The target is a MoaD/ThiS family protein from Anaerotruncus colihominis.

Target sequence: MGTDCNVTLRASCANQPDELHVYSRQVAKGILLLELLKRLALEEPFVQEFLFNPAEGRLYPYHLLIWKDRMLLPRELDQFIIMQPELELKIVPFVSGG

Starting nanobody, numbered sequentially along the chain: QVQLVESGGGLVQAGGSLRLSCTASGRTSSIILVAWFRQAPGKEREFLATVAWSNGYTYYMDSVKGRFTISRDKGKNTVYLQMDSLKPEDTAVYYCTAVVYDGTLTDYWGQGTQVTVSS

All structures and outcomes here are computed, with each change judged by a predicted interface rather than by measurement.

## Mutant 1: I32M, Y57W, G103P, L105M

Computed against the starting design, our first incumbent, these swaps are flat for binding. In CDR1, M32 keeps target P61 but loses Y62 and F94. In CDR2, W57 trades packing on target S96 for a hydrogen bond to the V95 backbone. In CDR3, P103 only grazes the target, while M105 adds target R58 to its P74 contact. Gains and losses may cancel, and the incumbent stays.

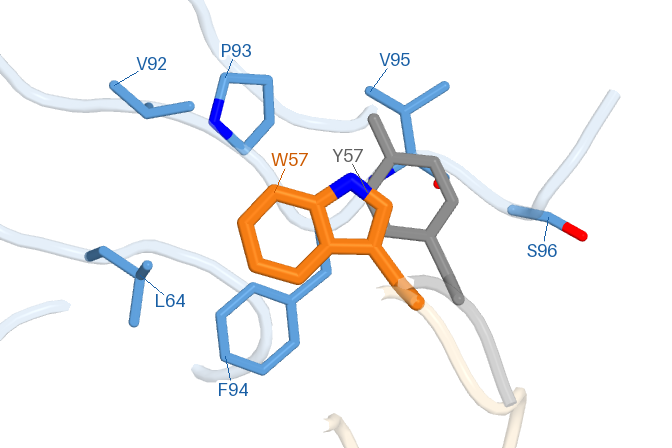
Y57W beside target F94, V95 and S96, with the old side chain gray, the new one orange and target residues blue. Dashes in these pictures mark polar contacts in a single prediction; the discussion ignores those that don't recur across predictions.

## Mutant 2: Y59R

In the model, Y59R appears to compromise binding. The binder's Y59, in CDR2, rests on target L64 and V92, both hydrophobic strand residues. With arginine there is no reliable pose to inspect, but a flexible, charged side chain is plausibly a poor substitute for a ring on this surface. The swap is dropped.

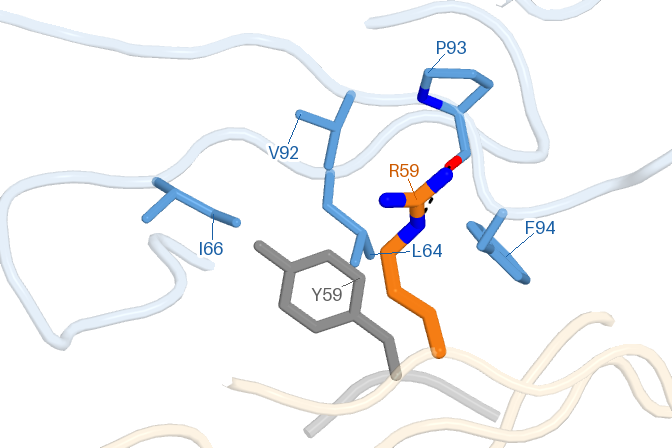
Y59R near target L64, I66 and V92.

## Mutant 3: L105W

Variant L105W behaves in the prediction as a greatly improved binder. Leucine at this CDR3 position touches target P74, whereas tryptophan spans both P74 and R58. Methionine reached the same pair in mutant 1 without a net gain, though amid other swaps, so the benefit may come from the broad, rigid indole, which suits proline rings and arginine side chains. This mutant becomes the incumbent.

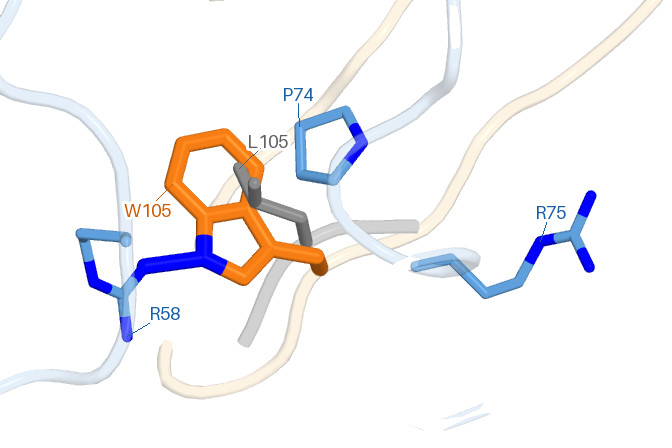
L105W beside target R58, P74 and R75, with the old binder laid onto the new pose.

## Mutant 4: S54W, N55L, T58N, Y59E

Taken together, these CDR2 swaps sharply weaken predicted affinity. In the incumbent, S54 hydrogen-bonds to target Y62, N55 lies against the same residue, and T58 bonds to the backbone of target V95 and G98. The mutant has no dependable pose. Placing a charge by target L64 and V92 is again suspect, but the blame cannot be assigned, and all are discarded.

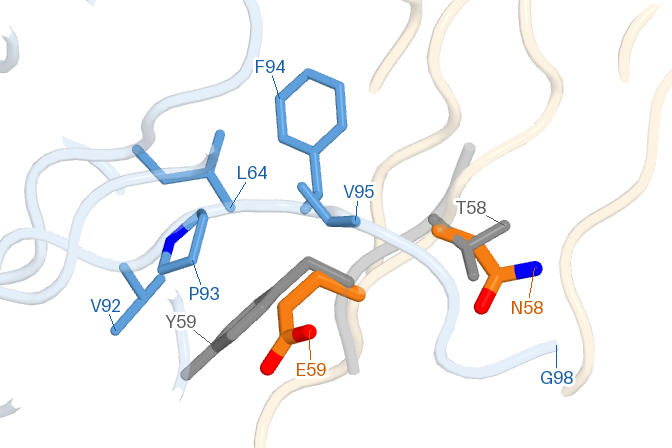
Y59E and T58N near target L64, V92, V95 and G98.

## Mutant 5: L33M, Y57F, T58W, V99F

With the incumbent as the baseline, this set raises predicted affinity. In CDR1, M33 extends from target F94 to L64 and P74. In CDR3, F99 covers target M71 and L73 as well as the P74 that valine touched. F57 keeps tyrosine's contacts, and W58 retains the backbone bond to target V95, packing there while giving up G98. Fuller hydrophobic coverage is a likely explanation, although no swap is isolated. All are carried forward.

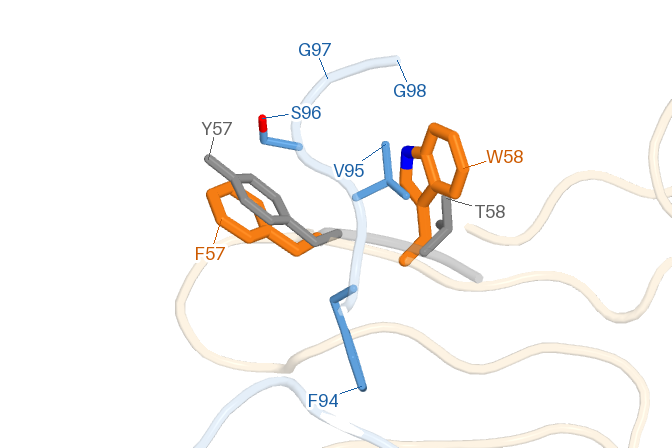
Y57F and T58W along target F94 to G98.

## Mutant 6: Y59F, F99I, D107S

Computed against the incumbent, this combination is strongly negative for binding. It removes the hydroxyl of Y59, the ring of F99 and the charge of D107, a CDR3 residue that forms a salt bridge with target R75. No credible pose emerges to separate these losses, so the incumbent stands.

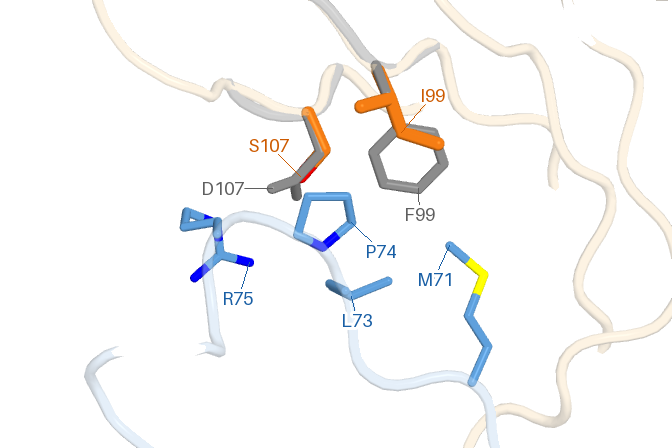
F99I and D107S near target M71, L73, P74 and R75, with the mutant laid onto the earlier design's pose.

## Mutant 7: F57M, F99V, D107E

In the model, these swaps appear to compromise binding. M57 still lies along target F94, V95 and S96, and E107 preserves the salt bridge to target R75. V99, however, reaches only target P74, letting go of M71 and L73. That retreat is the most visible candidate for the decline, and the mutant is set aside.

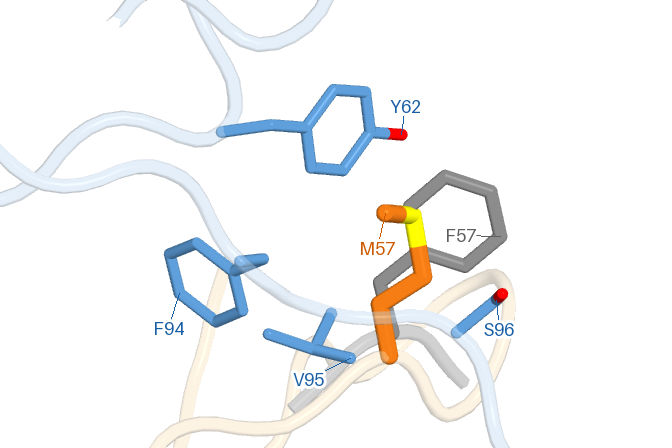
F57M beside target F94, V95 and S96.

## Mutant 8: F57Y, Y59Q, F99Y, Y101K

This variant behaves in the prediction as a severely compromised binder. Y57 keeps the same neighbors, but Q59 exchanges packing on target V92 for a hydrogen bond to the P93 backbone. Y99 loses target P74, and K101 in CDR3 abandons the contact tyrosine made with target R58, whose charge it shares. The new hydrogen bond apparently cannot repay the lost packing. The incumbent remains.

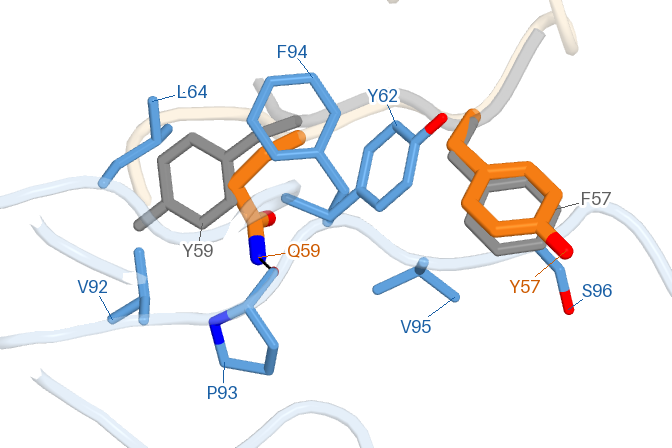
F57Y and Y59Q near target L64, V92, P93 and F94.

## Mutant 9: D107S

On its own, D107S greatly weakens predicted affinity, and the model cannot place the binder with confidence. Serine is short and neutral, so it cannot reproduce aspartate's salt bridge with target R75. That pairing therefore seems to be an anchor, and its loss could be enough to explain mutant 6. D107 is retained.

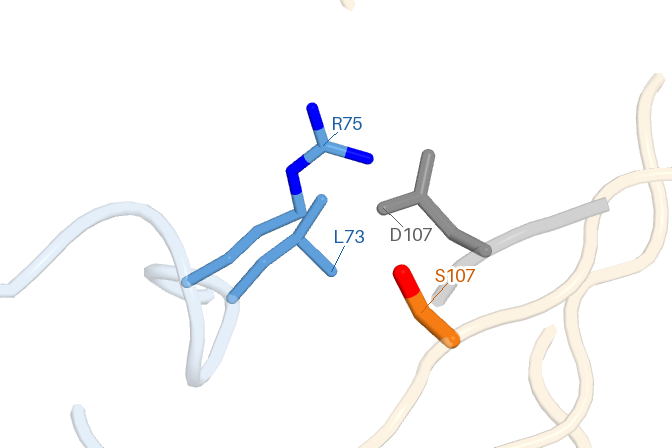
D107S near target L73 and R75.

## Mutant 10: M33F, F57V, D107E

With the incumbent as the baseline, these swaps leave predicted affinity about level. F33 adds target M71 to methionine's contacts, V57 still touches target F94 to S96, and E107 holds the R75 salt bridge. In this company, glutamate at 107 and a nonaromatic residue at 57 are tolerated, which points further toward F99V as the trouble in mutant 7. The incumbent is unchanged.

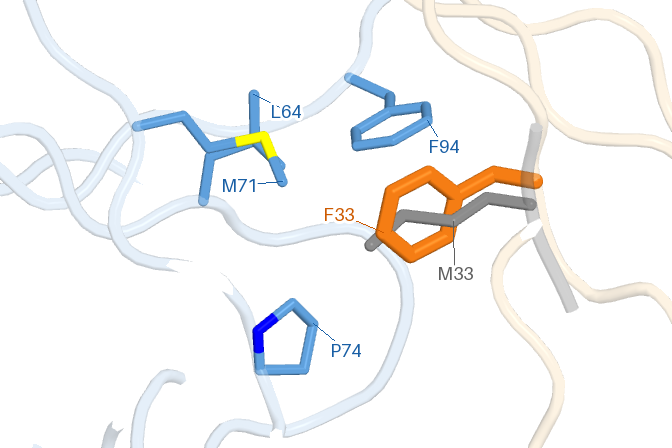
M33F among target L64, M71, P74 and F94.

## Mutant 11: F57Y, Y59F, F99G

Computed against the incumbent, this set is strongly negative for binding. Y57 and F59 keep the contacts of the residues they replace. G99, having no side chain, loses its hold on target M71, L73 and P74. Uncovering that hydrophobic patch is the likeliest cause, although a cost from Y59F cannot be excluded. None of the swaps is kept.

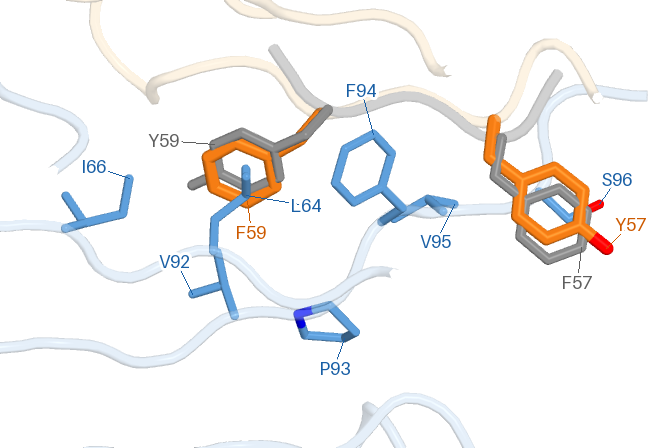
F57Y and Y59F near target L64, V92, F94 and V95.

## Mutant 12: A52R, G56N, T106Y

In the model, these swaps appear to boost binding. In CDR2, R52 packs on target Y62 and F94 as alanine did, but offers those rings a longer side chain. N56 makes a backbone-to-backbone hydrogen bond with target G97, where glycine had no lasting contact, perhaps by altering the loop's shape. Y106 in CDR3, like the threonine before it, makes no stable contact. The credit cannot be divided, and the whole set enters the incumbent.

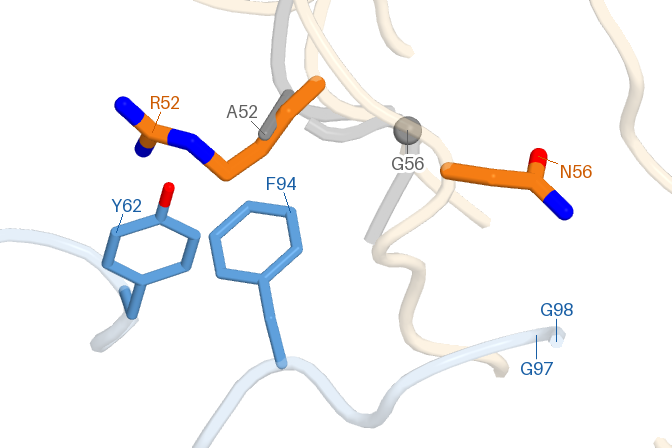
A52R and G56N near target Y62, F94 and G97.

## Mutant 13: R52H, F99L, D107Q

This variant behaves in the prediction as a much poorer binder, with no trustworthy pose. Glutamine resembles glutamate in shape but lacks the charge to pair with target R75. That alone may suffice, so we learn little about histidine against target Y62 and F94, or leucine against M71, L73 and P74. The incumbent stays.

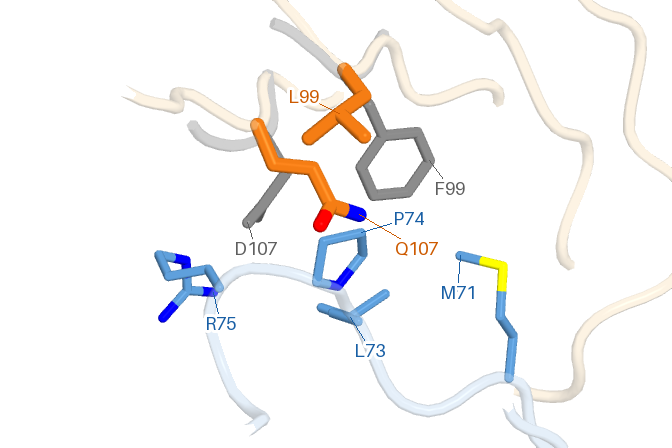
F99L and D107Q near target M71, L73, P74 and R75, with the mutant laid onto the earlier design's pose.

## Mutant 14: N55D, F57I, Y59R

Together, these swaps markedly weaken predicted affinity and leave the pose unresolved. The incumbent's N55 hydrogen-bonds to target Y62, and its F57 packs on Y62 and F94 to S96. Changing either may contribute, but Y59R, facing target L64 and V92, was already unfavorable alone. The set is rejected.

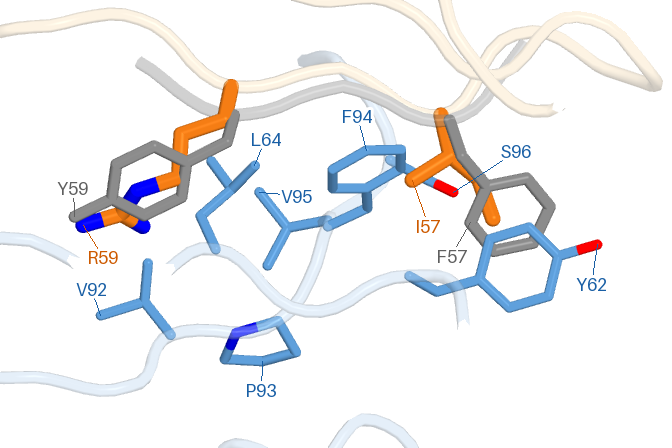
F57I and Y59R near target Y62, L64, V92 and F94.

## Mutant 15: V51A, R52K, F57A, D107G

With the incumbent as the baseline, these swaps lower predicted affinity steeply. V51 only brushes target F94, but R52 and F57 both pack on it and on Y62, and alanine at 57 leaves little to pack with. Glycine at 107 also forfeits the charge facing target R75. Without a convincing pose these explanations remain inferences, and nothing is carried forward.

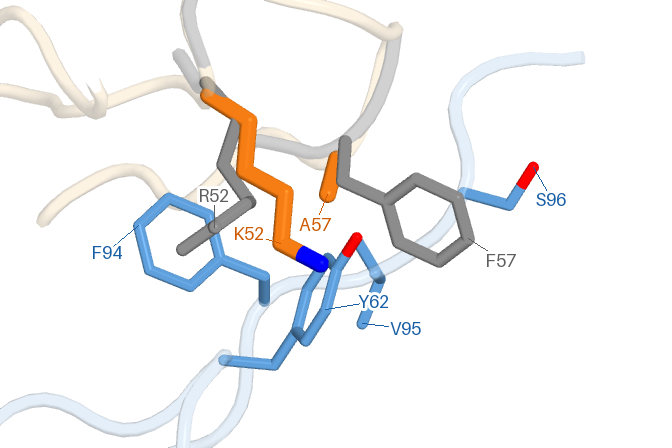
F57A and R52K near target Y62 and F94, with the mutant laid onto the earlier design's pose.

## Mutant 16: M33I, T50Y, W105V, D107L

Computed against the incumbent, this group is strongly negative for binding and yields no settled pose. M33 and T50 both touch target F94, where branching or extra bulk might fit poorly. More suggestively, the mutant removes both the indole over target P74 and R75 and the acid paired with R75. The incumbent is kept.

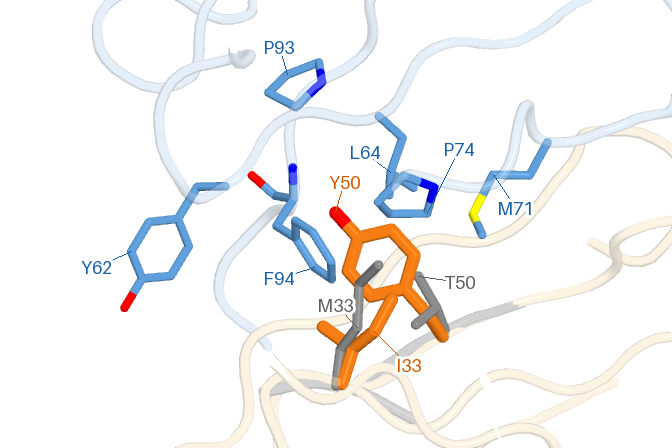
M33I and T50Y near target L64 and F94, with the mutant laid onto the earlier design's pose.

## Mutant 17: R52A, N56G, W58T

In the model, these reversions to starting residues appear to compromise binding. A52 still touches target Y62 and F94, but G56 loses the backbone bond to target G97. T58 keeps its backbone bond to target V95 without tryptophan's packing on V95 and G97. A looser grip on the target's C-terminal tail may explain the drop, and the reversions are not adopted.

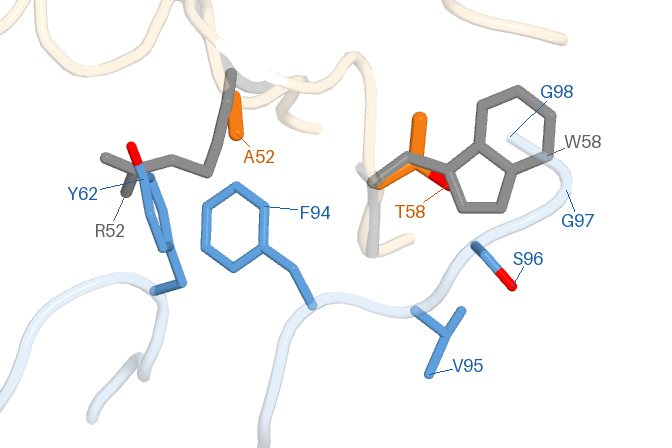
W58T and R52A near target Y62, F94, V95 and G97.

## Mutant 18: R52Y

Variant R52Y behaves in the prediction as roughly the incumbent's equal. Tyrosine packs on target Y62 and F94, as arginine does, and adds a hydrogen bond to the Y62 backbone. Position 52 thus seems not to need a positive charge, and an extra hydrogen bond need not bring a net gain. R52 stays.

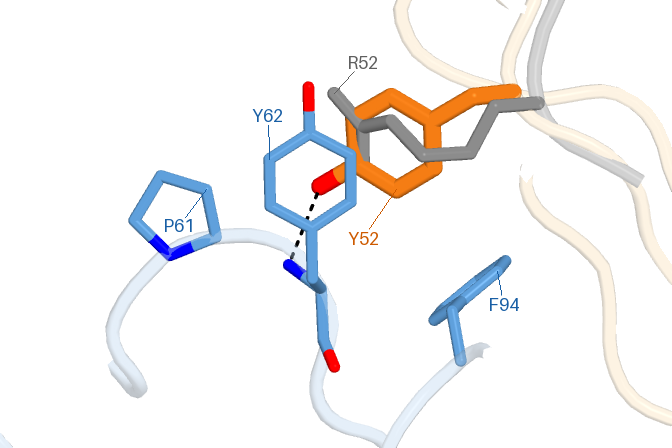
R52Y beside target P61, Y62 and F94.

## Mutant 19: D107S

Applied to the present incumbent, D107S again greatly weakens predicted affinity, leaving no reliable pose. The swaps gained in mutant 12 apparently cannot make up for losing the salt bridge to target R75. Aspartate remains.

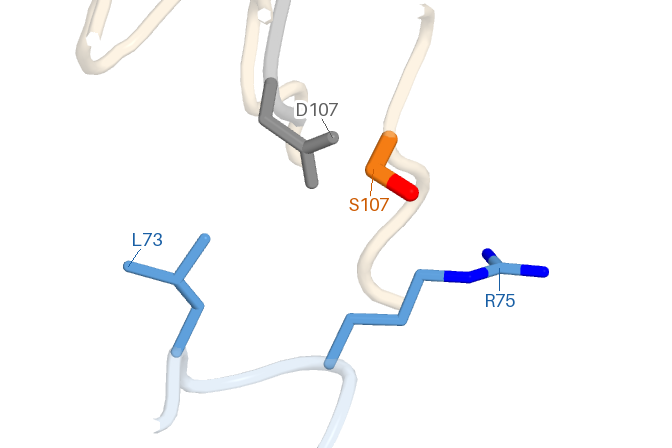
D107S near target L73 and R75.

## The resulting design

The best design is mutant 12, which carries L33M, A52R, G56N, Y57F, T58W, V99F, L105W and T106Y. Its interface is modelled with confidence, and it is predicted to bind far better than the start.

Final sequence: QVQLVESGGGLVQAGGSLRLSCTASGRTSSIIMVAWFRQAPGKEREFLATVRWSNNFWYYMDSVKGRFTISRDKGKNTVYLQMDSLKPEDTAVYYCTAFVYDGTWYDYWGQGTQVTVSS

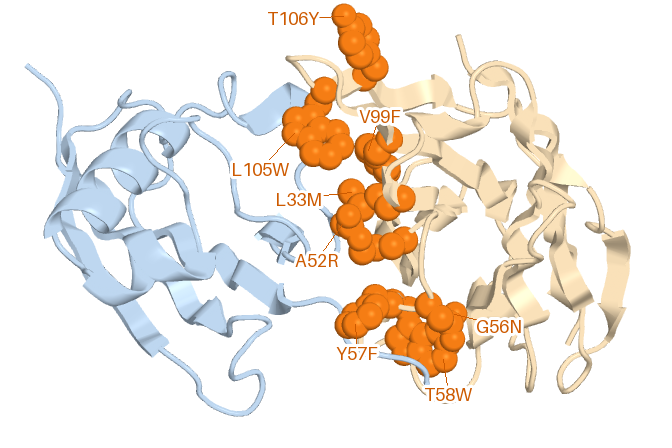
The whole final complex, with the target pale blue, the binder pale orange and side chains that differ from the start as orange spheres.

## What the target wants

The predictions favor a CDR3 that combines an acid with large rings. Binder position 107 needs a negative charge for target R75, with aspartate or, in one combination, glutamate serving. Tryptophan at 105, over target P74 and R75, gives the clearest gain from a single swap. Phenylalanine at 99 covers target M71, L73 and P74, beside the unchanged framework residues F37, F47 and W109, although its support comes only from combined swaps.

Elsewhere, the predictions favor tyrosine at 59 against target L64 and V92, methionine or phenylalanine at 33 against L64 and F94, and arginine or tyrosine at 52 against Y62 and F94. Binder N56 and W58 hold the target's tail through backbone bonds, while position 57 appears more permissive. The changes to avoid are neutralizing 107, shrinking 99 and replacing Y59, especially with a charged residue.